Side-chain edits in a nanobody against a resolvase/invertase-type recombinase catalytic domain-containing protein

A lysine on one strand of the target stood out in the starting complex, where polar, acidic and nonpolar side chains from two binder loops converged on it. The target was a resolvase/invertase-type recombinase catalytic domain-containing protein, possibly a single domain of it, and the binder was a 121-residue nanobody (VHH). All structures and binding effects described here were inferred by computation, not observed.

Target sequence: MIESVVALLMFVNAEIKEARLQENMAGCLRGKRHAERQFSESVTYKCWKGSAELEDNIDGSKSIKKLIIE

Starting nanobody sequence: QVQLQESGGGLVQPGGSLRLSCAASGFISSYDTMSWVRQAPGEGREWVSSIVVSDGGTYYADSVKGRFTIARDNVKNTLYLLMDSLKSDDTAVYYCAREELDSTLKLKTYWGQGTQVTVSS

A model of the two together, with the target as the first chain:
């Protein structure tokens, strides 16, 4: 199912490596700030709002299967 | 290529106000996020505020919430930071940034050269 989400994206050398669902943009921006305190020149984070295809995990939580970039 | 130029910095007394501007020139594509980031002498960079285009939302660090306002003028391609109730802790070089996430999931960030804000009595 495709839903509108807020996601914290992790990039290594400008290539996306991970996308994690977030409750909202404000929470995402706080999480991004905390992640960036573990400085690495090759790792960057971005908070993004857009459409994503979600999948269910065994424990009933959801994960991003695919980002829908328009 | 995109070029960003900040202006509006200066010396101001505690409790004062300033308006920073960030003008964009060159080829302008659709951006996802526009931000202000500051750096005090001897400190790391500190995120201040962002406009997220996709939701139209404005966001602030707790240290500036209620005192600073981020705004943009799409016609002039200009980002603003309105700073009120300035404190000595706000002394820093202020940079604007614009982020683009392209259809191949590549992140590109553009930075300005910065403008100095000094708050002292």
């Amino acid at each position: 199912m495709i839903e509108s989400v807020v996601a914290l994206l992790m990039f290594v050398n400008a290539e996306i490596k991970e996308a994690r669902l977030q409750e909202n943009m404000a929470g995402c921006l706080r999480g991004k700030r905390h992640a960036e305190r573990q400085f690495s020149e090759s790792v960057t984070y971005k908070c993004w709002k857009g459409s994503a295809e979600l999948e269910d995990n065994i424990d009933g939580s959801k994960s991003i299967k695919k980002l829908i970039i328009e | 290529q995109v070029q960003l130029q900040e202006s509006g910095g200066g010396l101001v007394q505690p409790g004062g106000s300033l308006r920073l501007s960030c003008a964009a020139s060159g080829f302008i594509s659709s951006y996802d996020t526009m931000s202000w980031v500051r750096q005090a002498p001897g400190e790391g960079r500190e995120w201040v505020s962002s406009i997220v285009v996709s939701d139209g939302g404005t966001y602030y660090a707790d240290s500036v919430k209620g005192r600073f306002t981020i705004a943009r003028d799409n016609v002039k391609n200009t980002l603003y930071l309105l700073m009120d109730s300035l404190k000595s802790d706000d002394t820093a070089v202020y940079y604007c940034a614009r982020e683009e996430l392209d259809s191949t999931l590549k992140l590109k960030t553009y930075w300005g050269q910065g403008t100095q804000v000094t708050v002292s009595s």

Numbering ran sequentially along each chain, without an antibody scheme. The lysine, target K46, met CDR1 and CDR3. CDR3 also reached nonpolar target residues including F11, I16 and W48, while CDR2 lay against target K49 and the helical residues M25, A26 and L29. Each design was made from, and compared with, the best one so far, called the template.

(1) L107N replaced a CDR3 leucine that rested against target F11 and K46. The design was inferior by the score and was dropped. It could not be placed reliably on the target, so its contacts were unknown, but a polar amide was probably a poor partner for an aromatic ring and the hydrocarbon stem of a lysine.

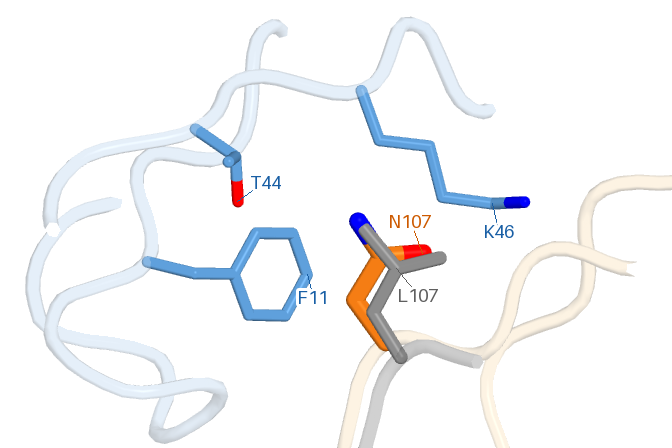
L107N, with the old side chain in gray, the new one in orange, and target F11, T44 and K46 in blue. Here and below, any dashes link polar atoms that lie close in one sampled model; the discussion ignores those that don't recur across predictions.

(2) M34L altered a CDR1 residue with no stable target contact. This design was superior by the score and became the template. L34 did not engage the target either, but contacts shifted elsewhere. Target K46 gained a hydrogen bond from the binder Y31 backbone and packing from binder L101, and binder E99 added a salt bridge to target K32. Binder D32 lost its contacts with K46, and binder S54 its hydrogen bond to the target K49 backbone. The leucine may have acted indirectly, by changing how the loops sat.

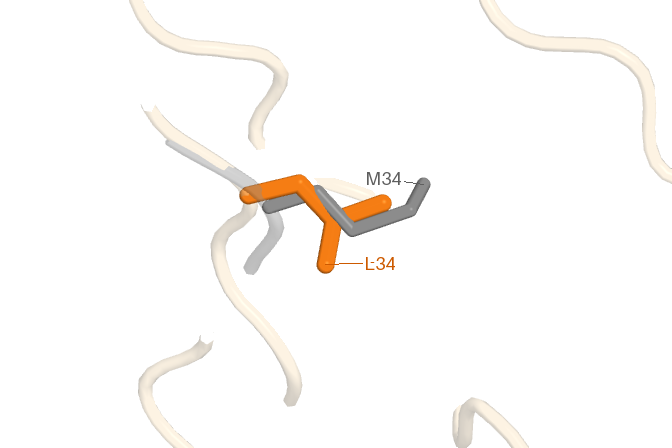
M34L, with no target residue near enough to be drawn.

(3) V52I lengthened a CDR2 side chain that lay against target M25. By the score it was superior, and the edit was carried forward. I52 still met M25, while binder D55 exchanged its packing against target K49 for a salt bridge. The extra carbon plausibly filled the space beside the flexible, nonpolar methionine more completely.

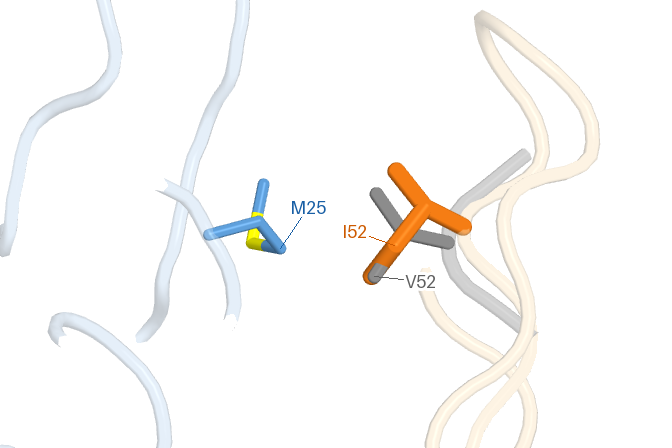
V52I beside target M25.

(4) Y59E put glutamate in place of the CDR2 tyrosine covering target M25, A26 and L29. The result was far inferior by the score, and the tyrosine stayed. No dependable binding arrangement emerged. The edit probably stripped a broad ring from a nonpolar helix surface and left a charge that would be costly to bury there.

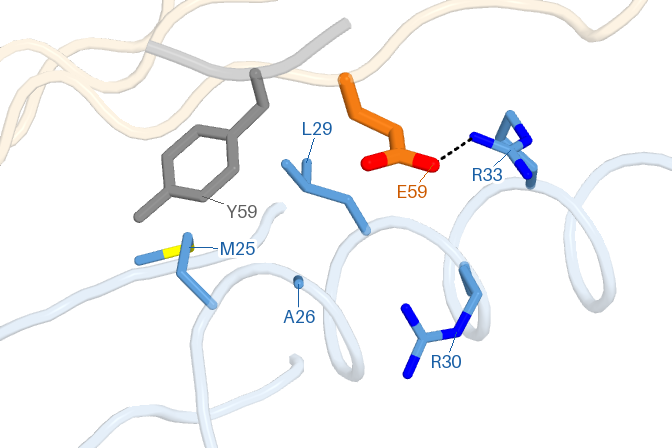
Y59E with target M25, A26, L29, R30 and R33.

(5) L105I moved the branch point of a CDR3 side chain that touched target I16, L67 and I69. The design was about level with the template, which was retained. I105 kept I16 and I69 but lost L67, and binder L101 picked up a contact with target I69. This hydrophobic patch seemed to accept either isomer.

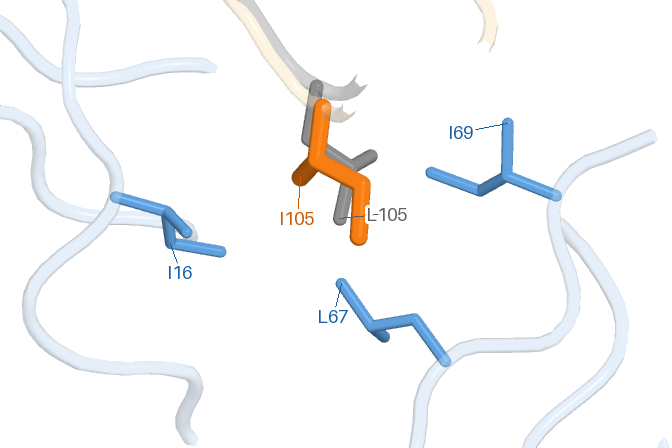
L105I among target I16, L67 and I69.

(6) G56D added an acidic side chain at a CDR2 position that made no lasting contact with the target. It proved inferior by the score and was not kept. D56 also stayed clear of the target. Binder D55 gained packing against target K49, but binder E99 lost its salt bridge to target K46 and binder L101 its contact with target W48. Removing the backbone freedom of glycine may have shifted how the nanobody was seated.

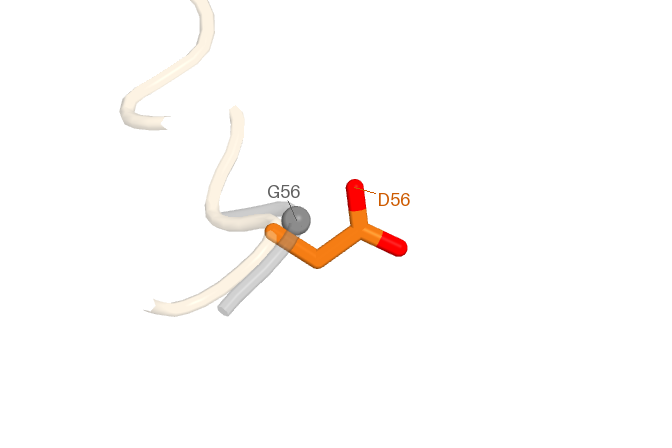
G56D, with no target residue within drawing distance.

(7) S54I replaced a CDR2 serine that only grazed target K49. The score placed this design as superior, making it the new template. I54 packed against K49, and binder D55 now did so too while keeping its salt bridge. The likely benefit was that both parts of the lysine were served, its methylene chain by the isoleucine and its charged tip by the aspartate.

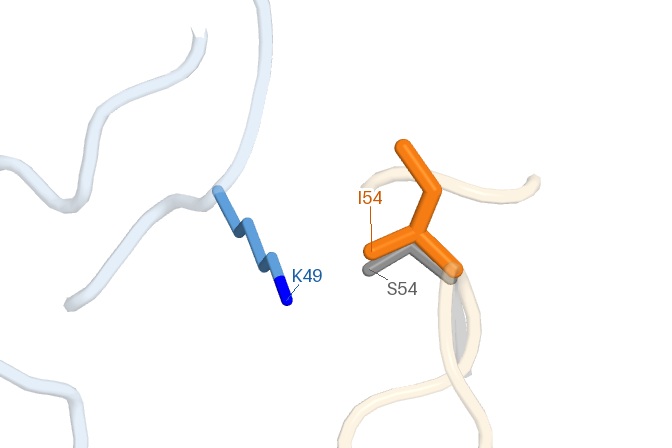
S54I next to target K49.

(8) K106H changed a CDR3 lysine that lay against target E15 and formed a salt bridge with it. The score was essentially unchanged, and the template stood. H106 rested on target A14 instead. Either the salt bridge was worth little, as is common for ion pairs exposed to water, or the new contact made up for it.

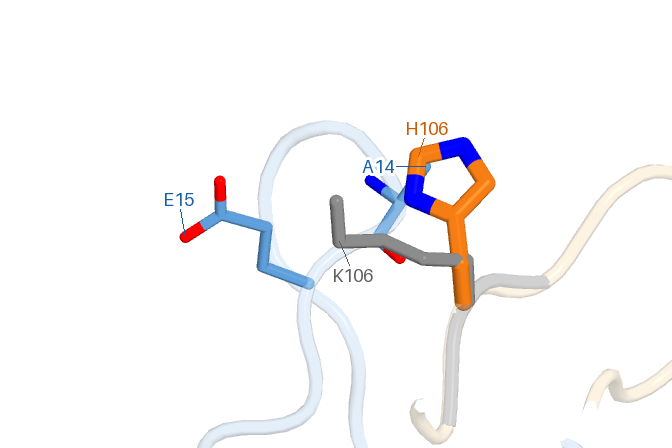
K106H with target A14 and E15.

(9) T33Q, L105W and L107E were made together. In CDR1, T33 had hydrogen-bonded to target K46. In CDR3, L105 had touched target I16, L67 and I69, while L107 had met target F11 and K46 and shared a backbone hydrogen bond with target A14. The combination was far inferior by the score and was discarded. Q33 only brushed target C47. W105 added target L9 and W48 to the leucine's contacts, and E107 added packing on target A14, a hydrogen bond to target T44 and a salt bridge to K46. Binder framework residue W47 reached target L29, but binder Y31 and I54 lost their packing on target W48 and K49, respectively. A lost hydrogen bond, crowding by tryptophan or a charge beside F11 could each have outweighed the added contacts, and no single edit could be blamed.

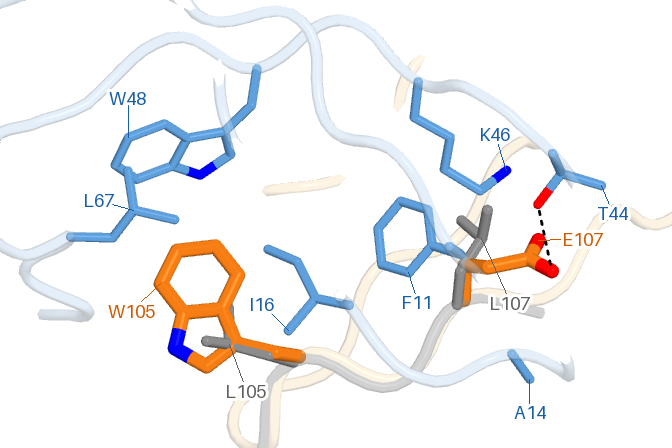
L105W and L107E with target F11, A14, I16, T44, K46, W48 and L67.

(10) E99R reversed the charge of a CDR3 glutamate that formed salt bridges with target K32 and K46. This design was inferior by a wide margin, so E99 remained. The prediction did not settle on a trustworthy complex. A long, positive side chain would presumably have been repelled by both lysines.

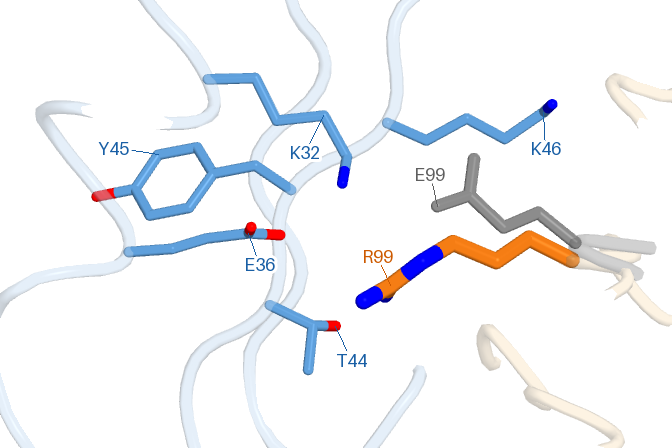
E99R laid onto the template's pose, with target K32, E36, T44, Y45 and K46.

(11) Y31G removed a CDR1 ring that lay on target W48 and I69, at a position whose backbone hydrogen-bonded to target K46. By the score the design was inferior, and it was set aside. G31 preserved the backbone bond, but the ring contacts vanished, as did the salt bridge from binder E99 to K46. The tyrosine probably both covered nonpolar surface and steadied the loop.

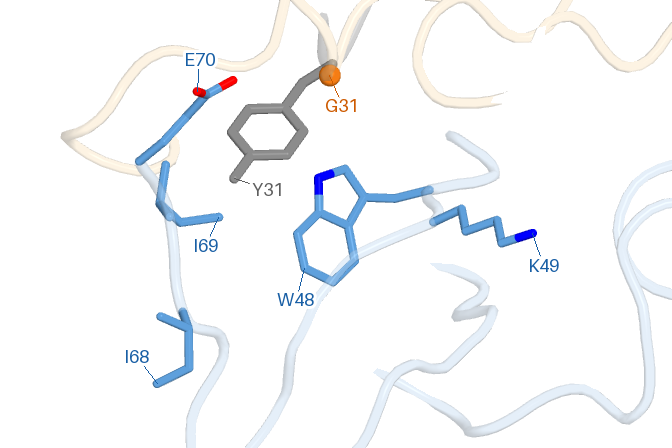
Y31G with target W48, K49, I68, I69 and E70.

(12) D55E extended the CDR2 aspartate that packed against target K49 and paired with its charge. The edit gave an inferior score and was not adopted. E55 still touched K49, but without the salt bridge. The charge was the same, so the extra methylene had probably carried the carboxylate out of position.

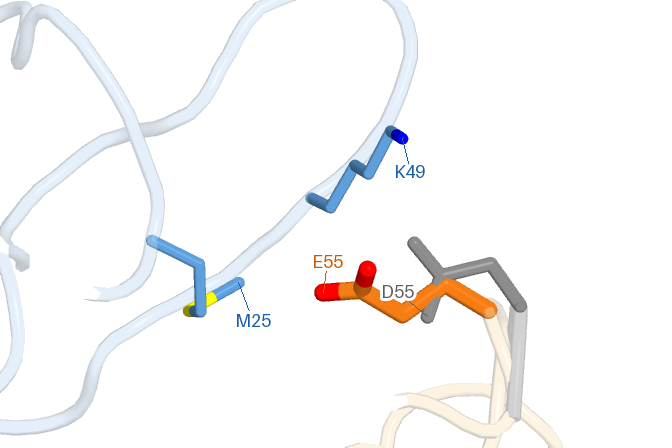
D55E with target M25 and K49.

(13) K106R exchanged the CDR3 lysine paired with target E15 for another basic residue. The design and the template were comparable by the score, and the lysine stayed. R106 made only glancing contact with target N13, A14 and E15. As with histidine, losing the salt bridge had no evident cost, which suggested that it contributed little.

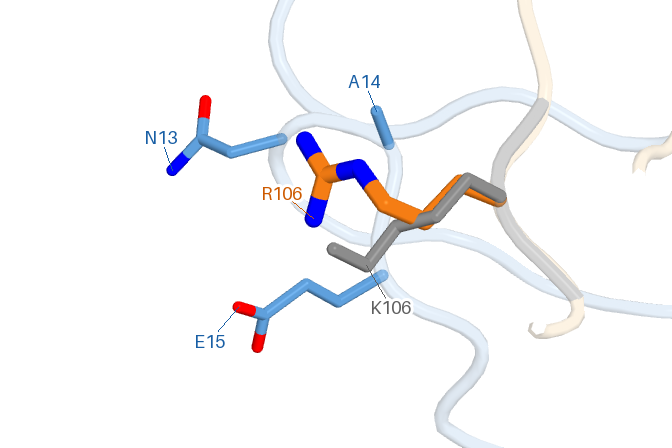
K106R near target N13, A14 and E15.

(14) L101Y enlarged a CDR3 leucine seated among target F11, K46 and W48. It was far inferior by the score and was rejected. No reliable complex was obtained. The space between the two aromatic residues and the lysine may have been too tight for a rigid ring with a polar tip.

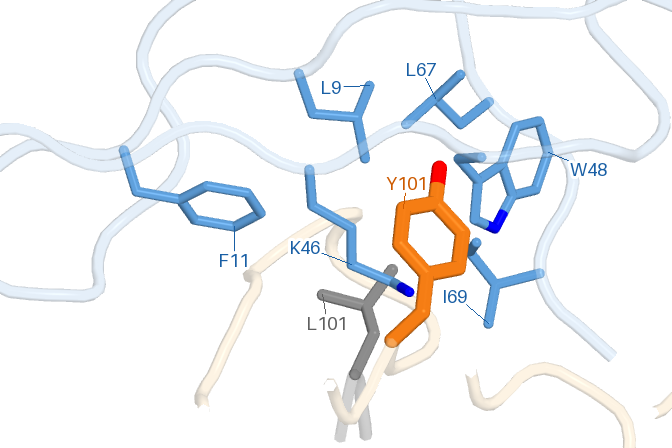
L101Y laid onto the template's pose, with target L9, F11, K46, W48, L67 and I69.

(15) I54E placed an acid at the CDR2 position that packed against target K49. The design came out inferior by the score, and isoleucine was kept. E54 scarcely reached K49 and formed no salt bridge, and binder D55 lost its packing on that lysine. Together with the earlier serine, this suggested that the position favored nonpolar contact over a polar group, even one of complementary charge.

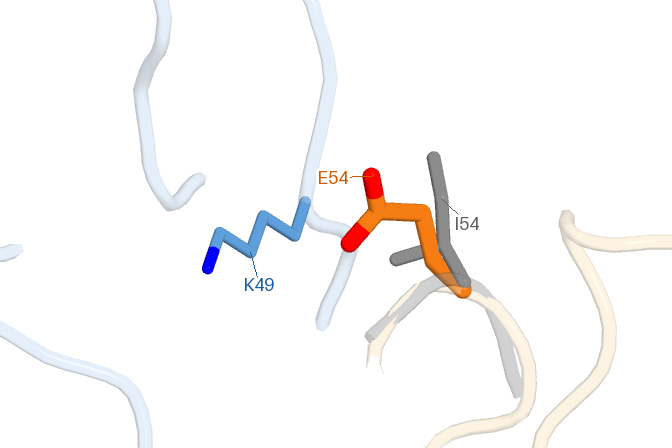
I54E beside target K49.

(16) L101D substituted aspartate for the CDR3 leucine contacting target F11, K46 and W48. The score was far inferior, leaving the template unchanged. The nanobody could not be positioned with confidence. A carboxylate probably gave up too much hydration in this largely nonpolar site, despite the nearby lysine. Read with L101Y, the result pointed to a need for both moderate size and hydrophobicity.

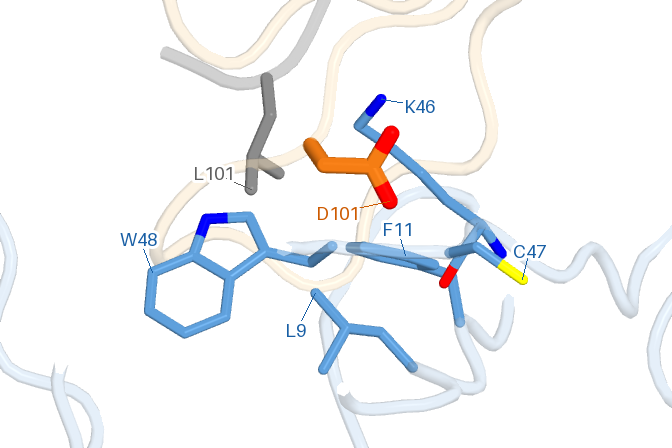
L101D laid onto the template's pose, with target L9, F11, K46, C47 and W48.

(17) S30R, D102S and K106R were introduced together. Neither S30 in CDR1 nor D102 in CDR3 had a persistent target contact, whereas K106 in CDR3 was paired with target E15. The design was superior by the score, and all three edits entered the template. R30 formed a salt bridge with target E70, S102 made no stable contact, and R106 only skimmed target N13 and A14. Because K106R alone had been neutral, the gain more likely came from the new ion pair, the removal of the D102 charge, or both, but these were not tested separately.

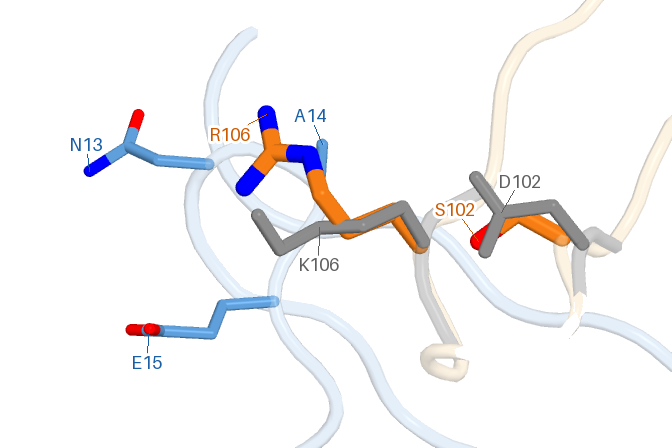
K106R and D102S with target N13, A14 and E15.

(18) L107I reshaped the CDR3 leucine that lay on target F11 and K46 and shared a backbone hydrogen bond with target A14. The score showed no clear difference, and leucine was retained. I107 kept those interactions and added packing against target A14 and T44. Nonpolar cover of F11 and K46 appeared to matter more than the exact branching.

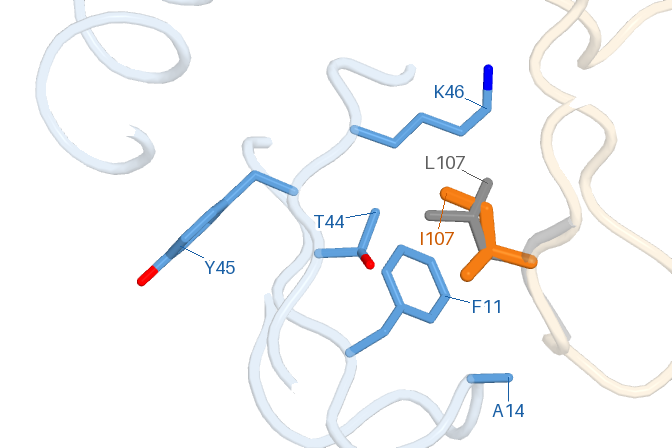
L107I with target F11, A14, T44, Y45 and K46.

The best design overall was design 17, which carried S30R, M34L, V52I, S54I, D102S and K106R. It was far superior to the starting nanobody by the score, and its interface was predicted with confidence.

Final nanobody sequence: QVQLQESGGGLVQPGGSLRLSCAASGFISRYDTLSWVRQAPGEGREWVSSIIVIDGGTYYADSVKGRFTIARDNVKNTLYLLMDSLKSDDTAVYYCAREELSSTLRLKTYWGQGTQVTVSS

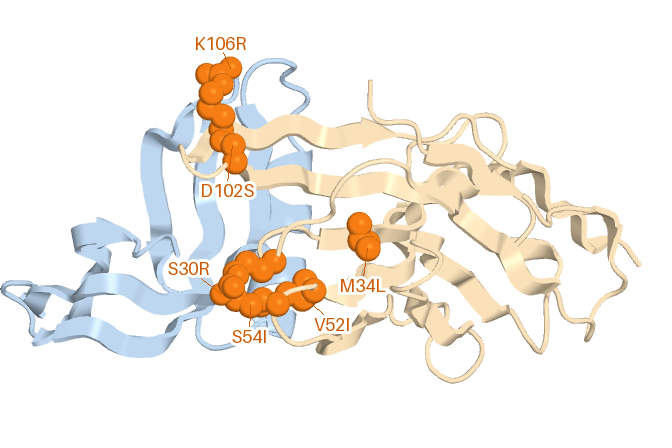
The whole final complex, with the target in pale blue, the binder in pale orange and the side chains that differ from the start as orange spheres.

The predictions favored a binder that surrounded target K46 with both polar and nonpolar partners. On the binder, these were an acid at 99 that also reached target K32, hydrogen bonds from T33 and the Y31 backbone, and medium-sized aliphatic side chains at 101 and 107 that also covered target F11. Leucine was preferred at 101, while leucine or isoleucine served at 107, and likewise at 105 against target I16 and I69. Tyrosine was favored at binder 31, over target W48, and at binder 59, over target M25, A26 and L29. Elsewhere in CDR2, the preference was for isoleucine at 52 against M25, and for isoleucine at 54 with aspartate at 55 around target K49.

Away from direct contact, the predictions preferred leucine at binder 34 and glycine at 56. Binder 106 tolerated lysine, histidine or arginine, and an arginine at 30 facing target E70 belonged to a favorable combination without being shown to help alone. The changes to avoid were polar or charged groups at the nonpolar contacts made by binder 54, 59, 101 and 107, a positive charge at 99, a tyrosine ring at 101, loss of the ring at 31 and a longer acid at 55. Neither added contacts nor an acid placed near a target lysine was enough in itself to improve predicted binding.